# Nanobody recognition of a plasmid pRiA4b ORF-3 family protein

The target is a bacterial plasmid pRiA4b ORF-3 family protein.

Target sequence: MNNYLYQLKITLLKSKPPIWRRFTVPSTFTLDNLHDVVQIVMGWTDSHLHEFIIDAEHYTNDPEGYGDGLPSNKYRLNRLIFQEGQTFSYIYDFGDYWVHKIVVEKILPVDSTTEEGKEVTCITGKRASPPEDVGGIYGYMEFCEAIKDSEHKEHDSYVEWVGEDFDPNEFDIDYINIELDEYMSKSPNKR

Starting nanobody, numbered sequentially rather than by an antibody scheme: QVQLQESGGGLVQPGGSLRLSCAASGSDSILFRMGWYRQVPGKERELVATITNTGVKYFADSARGRFTISRGNAKNTVYLQMNNLKPEDTAVYYCWSTEDVWDPEGTWGQGTQVTVSS

Folding the sequences together gives this model.
């Protein structure tokens, strides 16, 4: 098996302005490992089902969803990704239906590129991810309009619901990389 | 443009069963994903189940084990078989579909009422 480092760009579809992250993962990761990394870079809680769709095949963590689908924890990236520019989709939460486009930007030798020797790093990104359960991309647009306008009819309820100063433009790369380091420090048996 | 029409809703006693149907029109191709969501007044619309054009299924926890989902690809129809219905299943049930993986917006039906009460 060829061992590479993949530089990936993930973009939340229909986000305006675009919400996206650029990060690296080893080619030996399973799709379930990639899912964990995506949850961290997006700042989400892994409280919903996911799927990857690669070359019309569906990969998921839901045992009951297996029908014609495949288990995410049994397929490594180096069996599925072959070239720079290849794209695939990632869907998180079939209720809010967060659809992402993932682009393979670079395929690099594993020992050539990592800051401090790290294989899993967030390089850059833009904007905050929508809060969990906000109602999908259109619910998020409504939420953003409400929190920016103190005279909006739902301003006070959204501010109380989110429970903090939410800034749609916030991107805390240092926090993300701390969480990625913690993920990498865990035992493989603690997935 | 895709249009969705639900049918099969109604009044049923606890423990009973209903079968919902949804027919899509306005597409010359097999729809990528079809599914069912429900909404109780004053609450957010929530997932019940979805099914892809290749048969991969997802269920909300509240539906697992009691509901099944199936589809007929030739006619772009989707069915929700609901068994062992409970009062908390009372809601308007909406059919939803998307034509391709890159379209998160999709199309909604107008809904059908399911009422579970003695």
């Amino acid at each position: 098996m060829n061992n590479y480092l993949y530089q990936l760009k993930i973009t939340l579809l229909k986000s305006k302005p675009p919400i996206w992250r650029r990060f690296t993962v080893p080619s030996t990761f399973t799709l379930d490992n990639l899912h964990d990394v995506v949850q961290i870079v997006m700042g989400w809680t892994d409280s919903h089902l996911h799927e990857f769709i690669i070359d019309a095949e569906h990969y998921t963590n839901d045992p009951e969803g297996y029908g014609d689908g495949l288990p995410s924890n049994k397929y490594r990236l180096n069996r599925l990704i072959f070239q720079e520019g290849q794209t695939f989709s990632y869907i998180y939460d079939f209720g809010d239906y967060w659809v992402h486009k993932i682009v393979v930007e670079k395929i690099l030798p594993v020992d050539s590129t990592t800051e401090e020797g790290k294989e899993v790093t967030c390089i850059t990104g833009k904007r905050a991810s929508p809060p969990e359960d906000v109602g999908g991309i259109y619910g998020y647009m409504e939420f953003c309009e409400a929190i920016k306008d103190s005279e909006h009819k739902e301003h006070d309820s959204y501010v109380e619901w989110v429970g903090e100063d939410f800034d749609p433009n916030e991107f805390d790369i240092d926090y993300i990389n701390i969480e990625l380091d913690e993920y990498m420090s865990k035992s493989p048996n603690k997935r | 443009q895709v249009q969705l029409q639900e049918s099969g809703g109604g009044l049923v006693q606890p423990g009973g069963s209903l079968r919902l149907s949804c027919a899509a029109s306005g597409s010359d191709s097999i729809l990528f994903r079809m599914g069912w969501y429900r909404q109780v007044p004053g609450k957010e619309r929530e997932l019940v189940a979805t099914i892809t054009n290749t048969g991969v299924k997802y269920f909300a926890d509240s539906a697992r084990g009691r509901f099944t989902i199936s589809r007929g690809n030739a006619k772009n129809t989707v069915y929700l078989q609901m068994n062992n219905l409970k009062p908390e299943d009372t809601a308007v049930y909406y059919c939803w579909s998307t034509e391709d993986v890159w379209d998160p917006e999709g199309t909604w039906g107008q809904g059908t009422q399911v009422t579970v009460s003695s």

Every structure and outcome here comes from a predictive model, not from an experiment.

## The target's strands at E51 and K101

The first design, T54L/Y58Q/V101P, is far less likely to bind than the starting nanobody, by the model. In the starting complex, binder Y58 in CDR2 hydrogen-bonds to target E51 and lies against E51, T60, D62 and F94. Binder V101 in CDR3 meets target I53, while binder T54 only grazes target H58. The model cannot place the variant reliably, so its contacts are unknown. Losing the aromatic ring or constraining CDR3 with proline could each contribute. The starting nanobody remains the incumbent, the best design so far and the parent of the next.

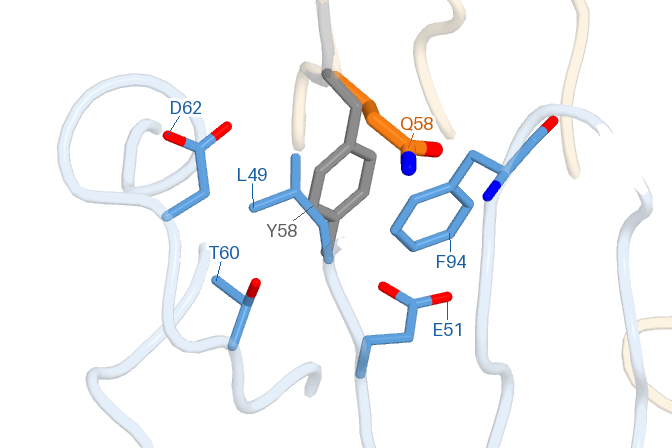
Y58Q, overlaid on the earlier pose, with the old side chain gray, the new one orange and target L49, E51, T60, D62 and F94 blue. These views use one predicted model apiece and draw its polar contacts as dashes; only those that persist from model to model count as bonds in the text.

With T54S/W102E, the model finds binding less likely. Binder S54 brushes target H58 just as threonine does. In CDR3, W102 spreads across target L13, S89 and K101, whereas glutamate keeps L13, gives up S89 and forms a salt bridge with K101. Nearby, binder P104 loses its packing against target Y97 and V99. The new charge pair is probably poor compensation for a broad ring that covers nonpolar surface. Neither swap is kept.

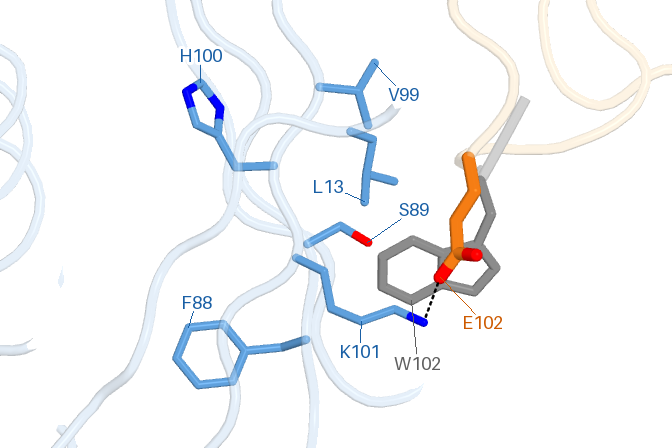
W102E among target L13, F88, S89, V99 and K101.

D28T/Y58L is more likely to bind, by the model, and becomes the incumbent. Binder position 28, in CDR1, makes no lasting target contact in either form. Leucine at 58 gives up the hydrogen bond to target E51 but still rests on target T60 and F94. Around it, binder Y37 gains packing with F94, and binder K57 gains a backbone hydrogen bond and a salt bridge with target D68, although packing at target G69 and Y97 is reduced. The smaller side chain may let CDR2 settle against the D68 loop, but the two swaps are not tested apart.

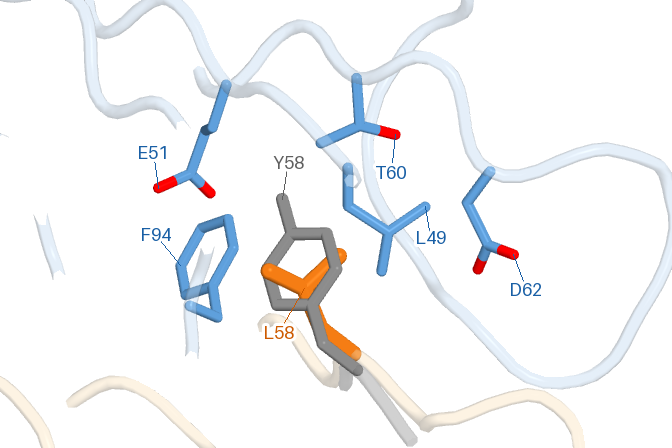
Y58L beside target L49, E51, T60, D62 and F94.

## The target's loops at D68 and Y97

K57T/D103A raises the predicted likelihood of binding, and both swaps carry forward. Binder T57 keeps the backbone pairing with target D68 and replaces lysine's salt bridge with hydrogen bonds to that residue's side chain and backbone. A short hydroxyl side chain plausibly holds this loop more precisely than a long, flexible lysine. In CDR3, A103 is peripheral, like the aspartate it replaces, while binder V101 gains packing against target I53. Either swap could supply the benefit.

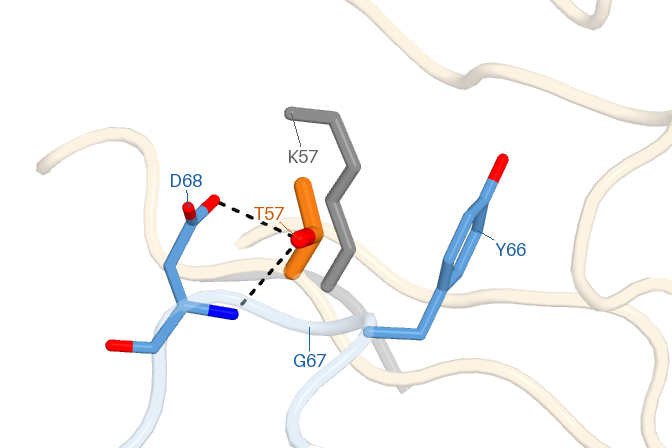
K57T next to target Y66, G67 and D68.

The model rates G55P/W96Y/T98A far less likely to bind than the incumbent. Binder Y96 still lies against target Y97, as tryptophan does, but A98 loses threonine's faint touch on that ring. Proline at binder 55, like glycine, only skims target D68. Elsewhere, the hydrogen bond to Y97 passes from binder R33 to binder Y37, binder L47 leaves target F94, and binder W102 trades target F88 for V99. This rearrangement suggests a poorer fit around the target's aromatic residues, though no single swap can be blamed.

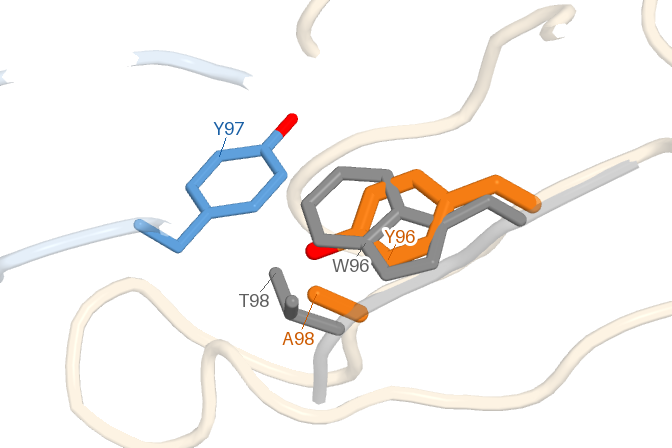
W96Y and T98A with target Y97.

A103D/P104G sharply lowers the modelled chance of binding. Binder P104 sits against target K14 and V99, whereas glycine makes only glancing contact with target Y97 and V99. Position 103 stays at the margin with either side chain. Glycine removes nonpolar surface and frees the backbone, which may loosen this part of CDR3, and the restored aspartate may add a cost of its own.

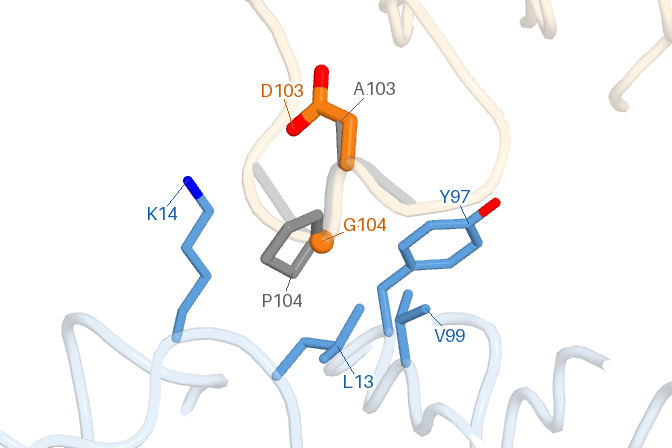
P104G and A103D near target L13, K14, Y97 and V99.

For V56H/F59W/E105Q, binding is less likely by the model, so the incumbent stands. Binder H56 retains valine's contacts with target H58 and D68. The larger W59 keeps target Y66 but loses G67, and binder Q105 stays against target Y138 without glutamate's hydrogen bond. Binder P104 also slips off target V99. The extra bulk in CDR2 brings no new partners, and these small losses may add up.

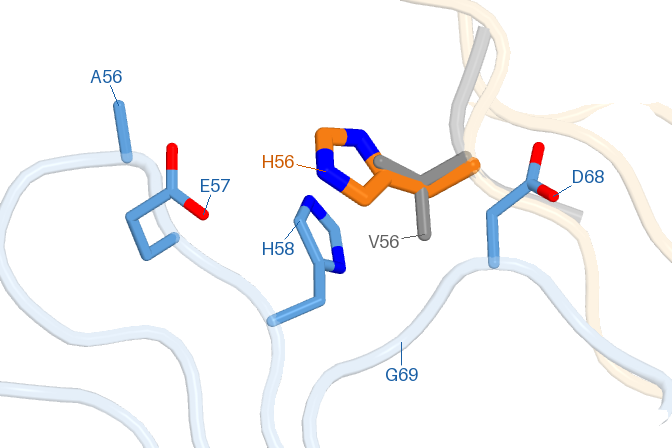
V56H alongside target E57, H58, D68 and G69.

## The L13 patch and the Y66 to D68 stretch of the target

T52V/T98V/P104V makes binding more likely in the model and gives the next incumbent. Valine preserves threonine's contacts at both sites, with binder 52 against target H58 and binder 98 just reaching target Y97. Binder V104 keeps proline's contacts with target K14 and V99 and adds L13. A branched aliphatic side chain suits this patch of leucine, valine and lysine's hydrocarbon stem, so fuller packing is a reasonable explanation, although the credit belongs to the swaps as a group.

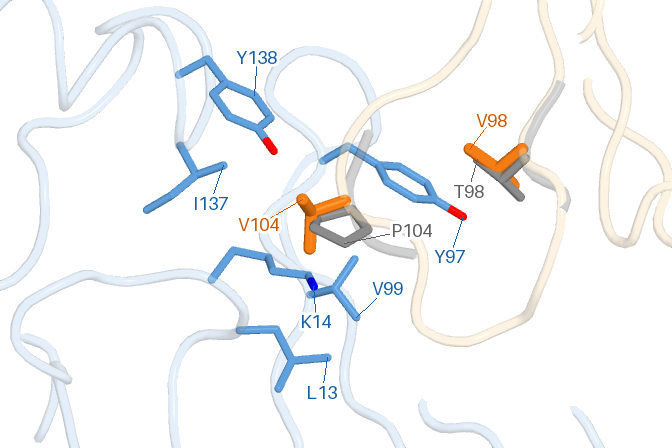
P104V and T98V amid target L13, K14, Y97, V99, I137 and Y138.

The design L58Y/W102F is predicted to be far less likely to bind. In the incumbent, binder L58 nestles against target L49 and F94, and binder W102 spans target L13, F88, S89 and K101. No dependable pose emerges for the variant. Phenylalanine may be too small to span the same surface. Tyrosine at 58 is compatible with the starting pose, so any harm it does here may depend on the swaps made since.

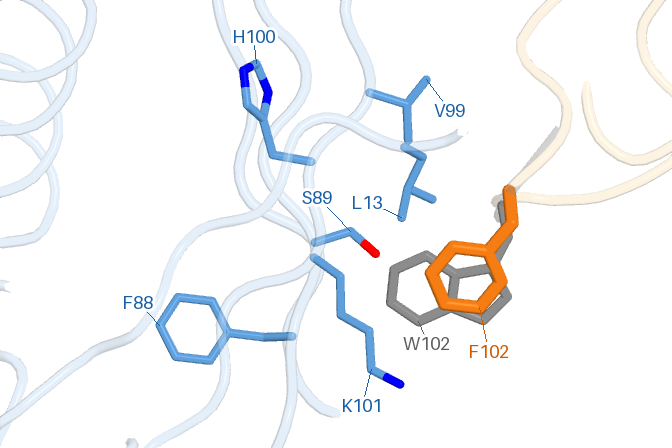
W102F facing target L13, F88, S89, V99 and K101.

G55Q/F59G leaves the nanobody much less likely to bind, by the model. The ring of binder F59 covers target Y66 and G67, while glycine scarcely reaches Y66. Binder 55 exchanges a faint contact with target D68 for one with target H58. Between the swaps, the backbone pairing with D68 shifts from binder T57 to V56, and V56 loses its packing. CDR2 appears to slip along the target loop, whether from losing the ring, losing glycine's flexibility at 55, or both.

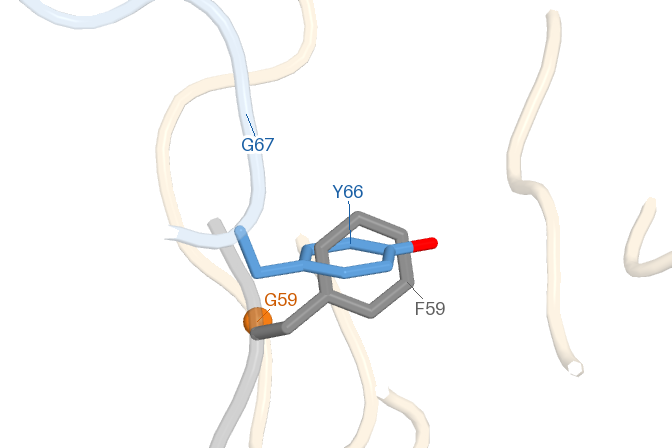
F59G beside target Y66 and G67.

Binding is less likely with T57N/V98M, according to the model. Binder N57 keeps most of threonine's hydrogen bonding to target D68 and packs against it, and binder M98 makes fuller contact with target Y97 than valine does. However, the bond from the binder's backbone to the D68 side chain disappears, and binder F59 lifts off target G67. The exact fit at this loop may matter more than added contact.

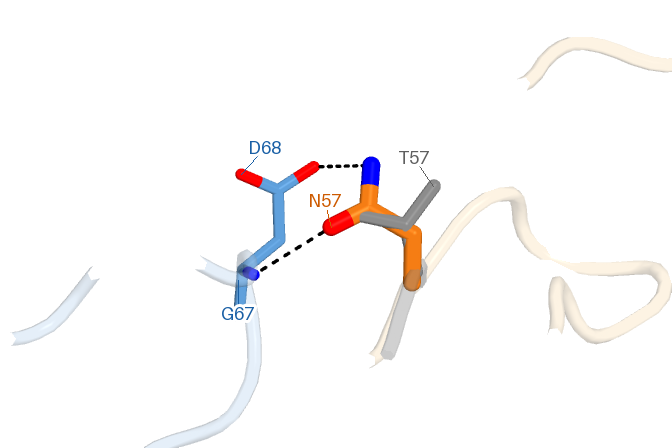
T57N with target G67 and D68.

V98T/V104I comes out of the model far less likely to bind, again leaving the incumbent in place. Binder 98 touches target Y97 only lightly in either form. Isoleucine at 104 keeps target K14 and V99 but leaves L13 for I137 and Y138 on a target helix. Across the interface, the backbone of binder T57 loses its bond to the target D68 side chain. The longer side chain may displace the binder a little, but the contacts do not fully explain so large a drop.

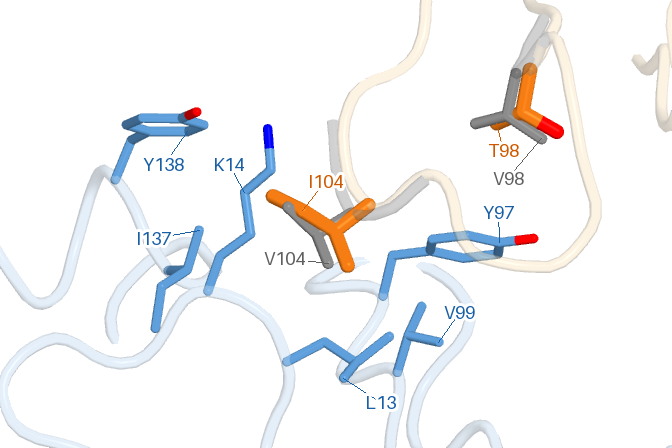
V104I and V98T near target L13, K14, Y97, V99, I137 and Y138.

## Target H58 and the acidic residues around it

With V56E/T57E, the computed likelihood of binding falls steeply. Binder E56 retains valine's packing against target H58 and D68 but brings its charge close to target E57. The glutamate at binder 57 loses all of threonine's hydrogen bonds to D68 and confronts it with another carboxylate, while binder F59 loses target G67. Charge repulsion and broken hydrogen bonds are the probable causes on this acidic surface.

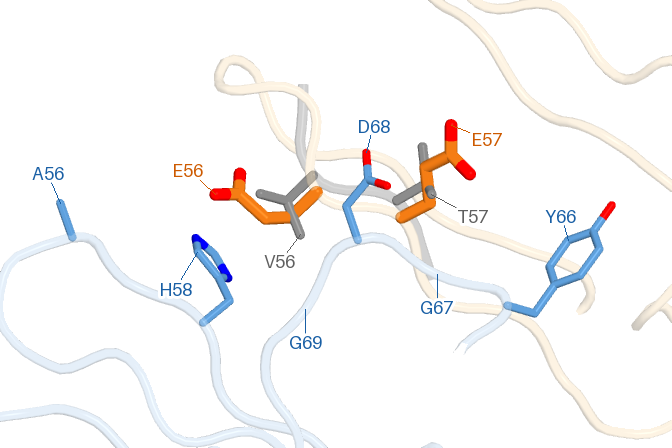
T57E and V56E opposite target H58, Y66, G67, D68 and G69.

The model judges V52S/A103V less likely to bind than the incumbent. Serine at binder 52 hardly reaches target H58, on which valine rests, while position 103 remains on the fringe. Binder V56 picks up target G69, but binder T57 loses most of its hydrogen bonding to target D68. Threonine and valine both pack from position 52, which suggests that a branched side chain there helps support CDR2, although A103V may also contribute.

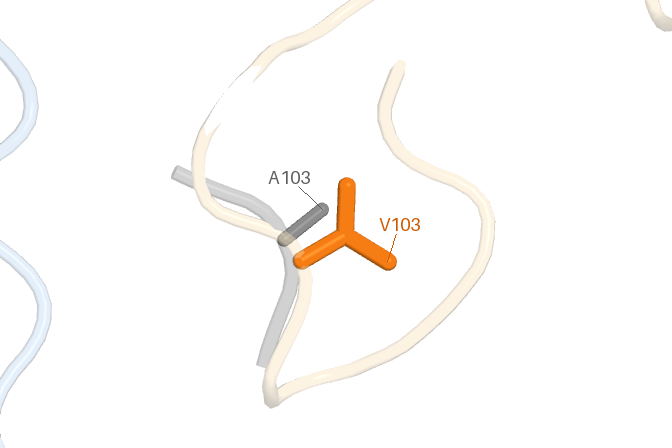
A103V, with no target residue near enough to be drawn.

R33I/V52P is far less likely to bind, by the model. In the incumbent, R33 of CDR1 forms a salt bridge with target E51, lies against F94 and hydrogen-bonds to Y97, while binder V52 meets target H58. The variant's placement is too uncertain to yield contacts. Isoleucine can supply neither arginine's charge nor its hydrogen bonds, and proline may distort the backbone at 52, so either could undo the fit.

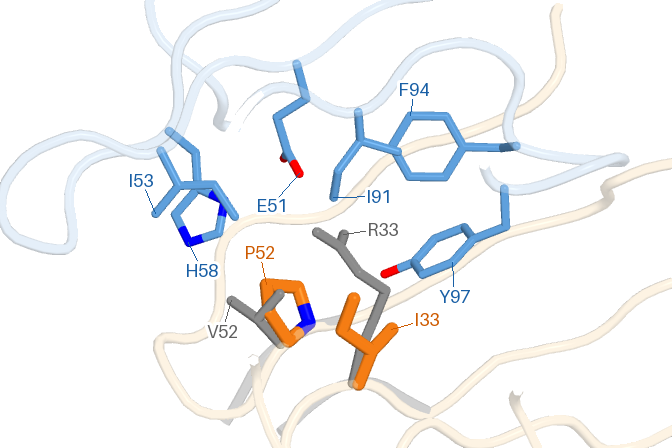
R33I and V52P, overlaid on the earlier pose, with target E51, I53, H58, I91, F94 and Y97.

F32Y/V98A greatly reduces the predicted likelihood of binding and is not kept. Binder F32 in CDR1 lies against target I53 and H58, and tyrosine trades that packing for a hydrogen bond to H58. Alanine at binder 98 loses valine's light contact with target Y97. The added hydroxyl may pull the ring off a nonpolar seat. Both designs containing A98 fare badly, however, so too small a side chain at 98 is also a candidate.

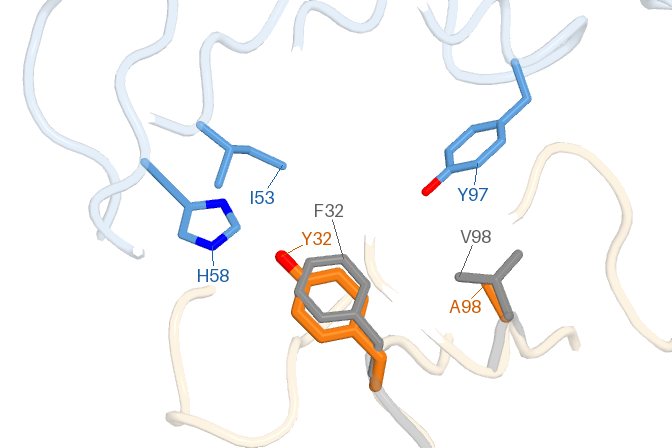
F32Y and V98A with target I53, H58 and Y97.

## The interface as a whole

The best design carries D28T/T52V/K57T/Y58L/T98V/D103A/P104V. By the model, it is far more likely to bind than the starting nanobody, and its interface is predicted with confidence.

Final sequence: QVQLQESGGGLVQPGGSLRLSCAASGSTSILFRMGWYRQVPGKERELVATIVNTGVTLFADSARGRFTISRGNAKNTVYLQMNNLKPEDTAVYYCWSVEDVWAVEGTWGQGTQVTVSS

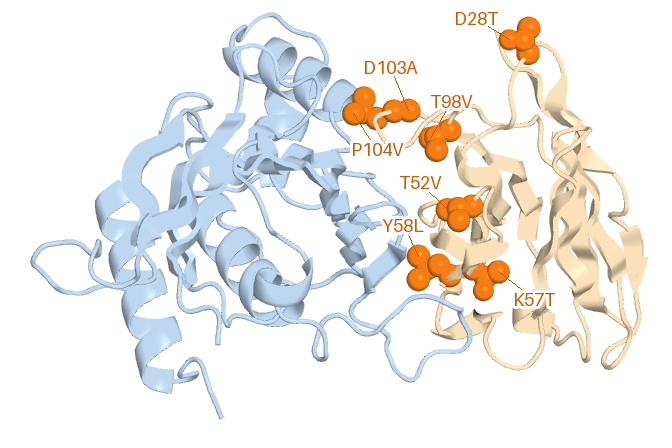
The final complex, with the target pale blue, the binder pale orange and side chains that differ from the start as orange spheres.

Because every design combines swaps, preferences at single positions are inferences. At the centre, the predictions favor arginine at binder 33, linking target E51, F94 and Y97. Binder Y37, L47 and L58 surround F94, and binder W96 rests on Y97. Nonpolar side chains at binder 32, 52, 56 and 101 cover target I53 and H58.

Along the target's Y66 to D68 stretch, the predictions favor a small hydrogen-bonding threonine at binder 57 and phenylalanine at 59, with framework R64 pairing with target D62 nearby. Around target L13, they favor a full tryptophan ring at binder 102 and a compact valine at 104.

The changes to avoid, by the model, are acidic side chains at binder 56, 57 or 102, glycine in place of a packing residue, and smaller side chains at 52, 96, 98 or 102. Designs with new prolines in the binding loops also fare poorly, as do those that give up established nonpolar packing at 32 or 102 for a new polar bond.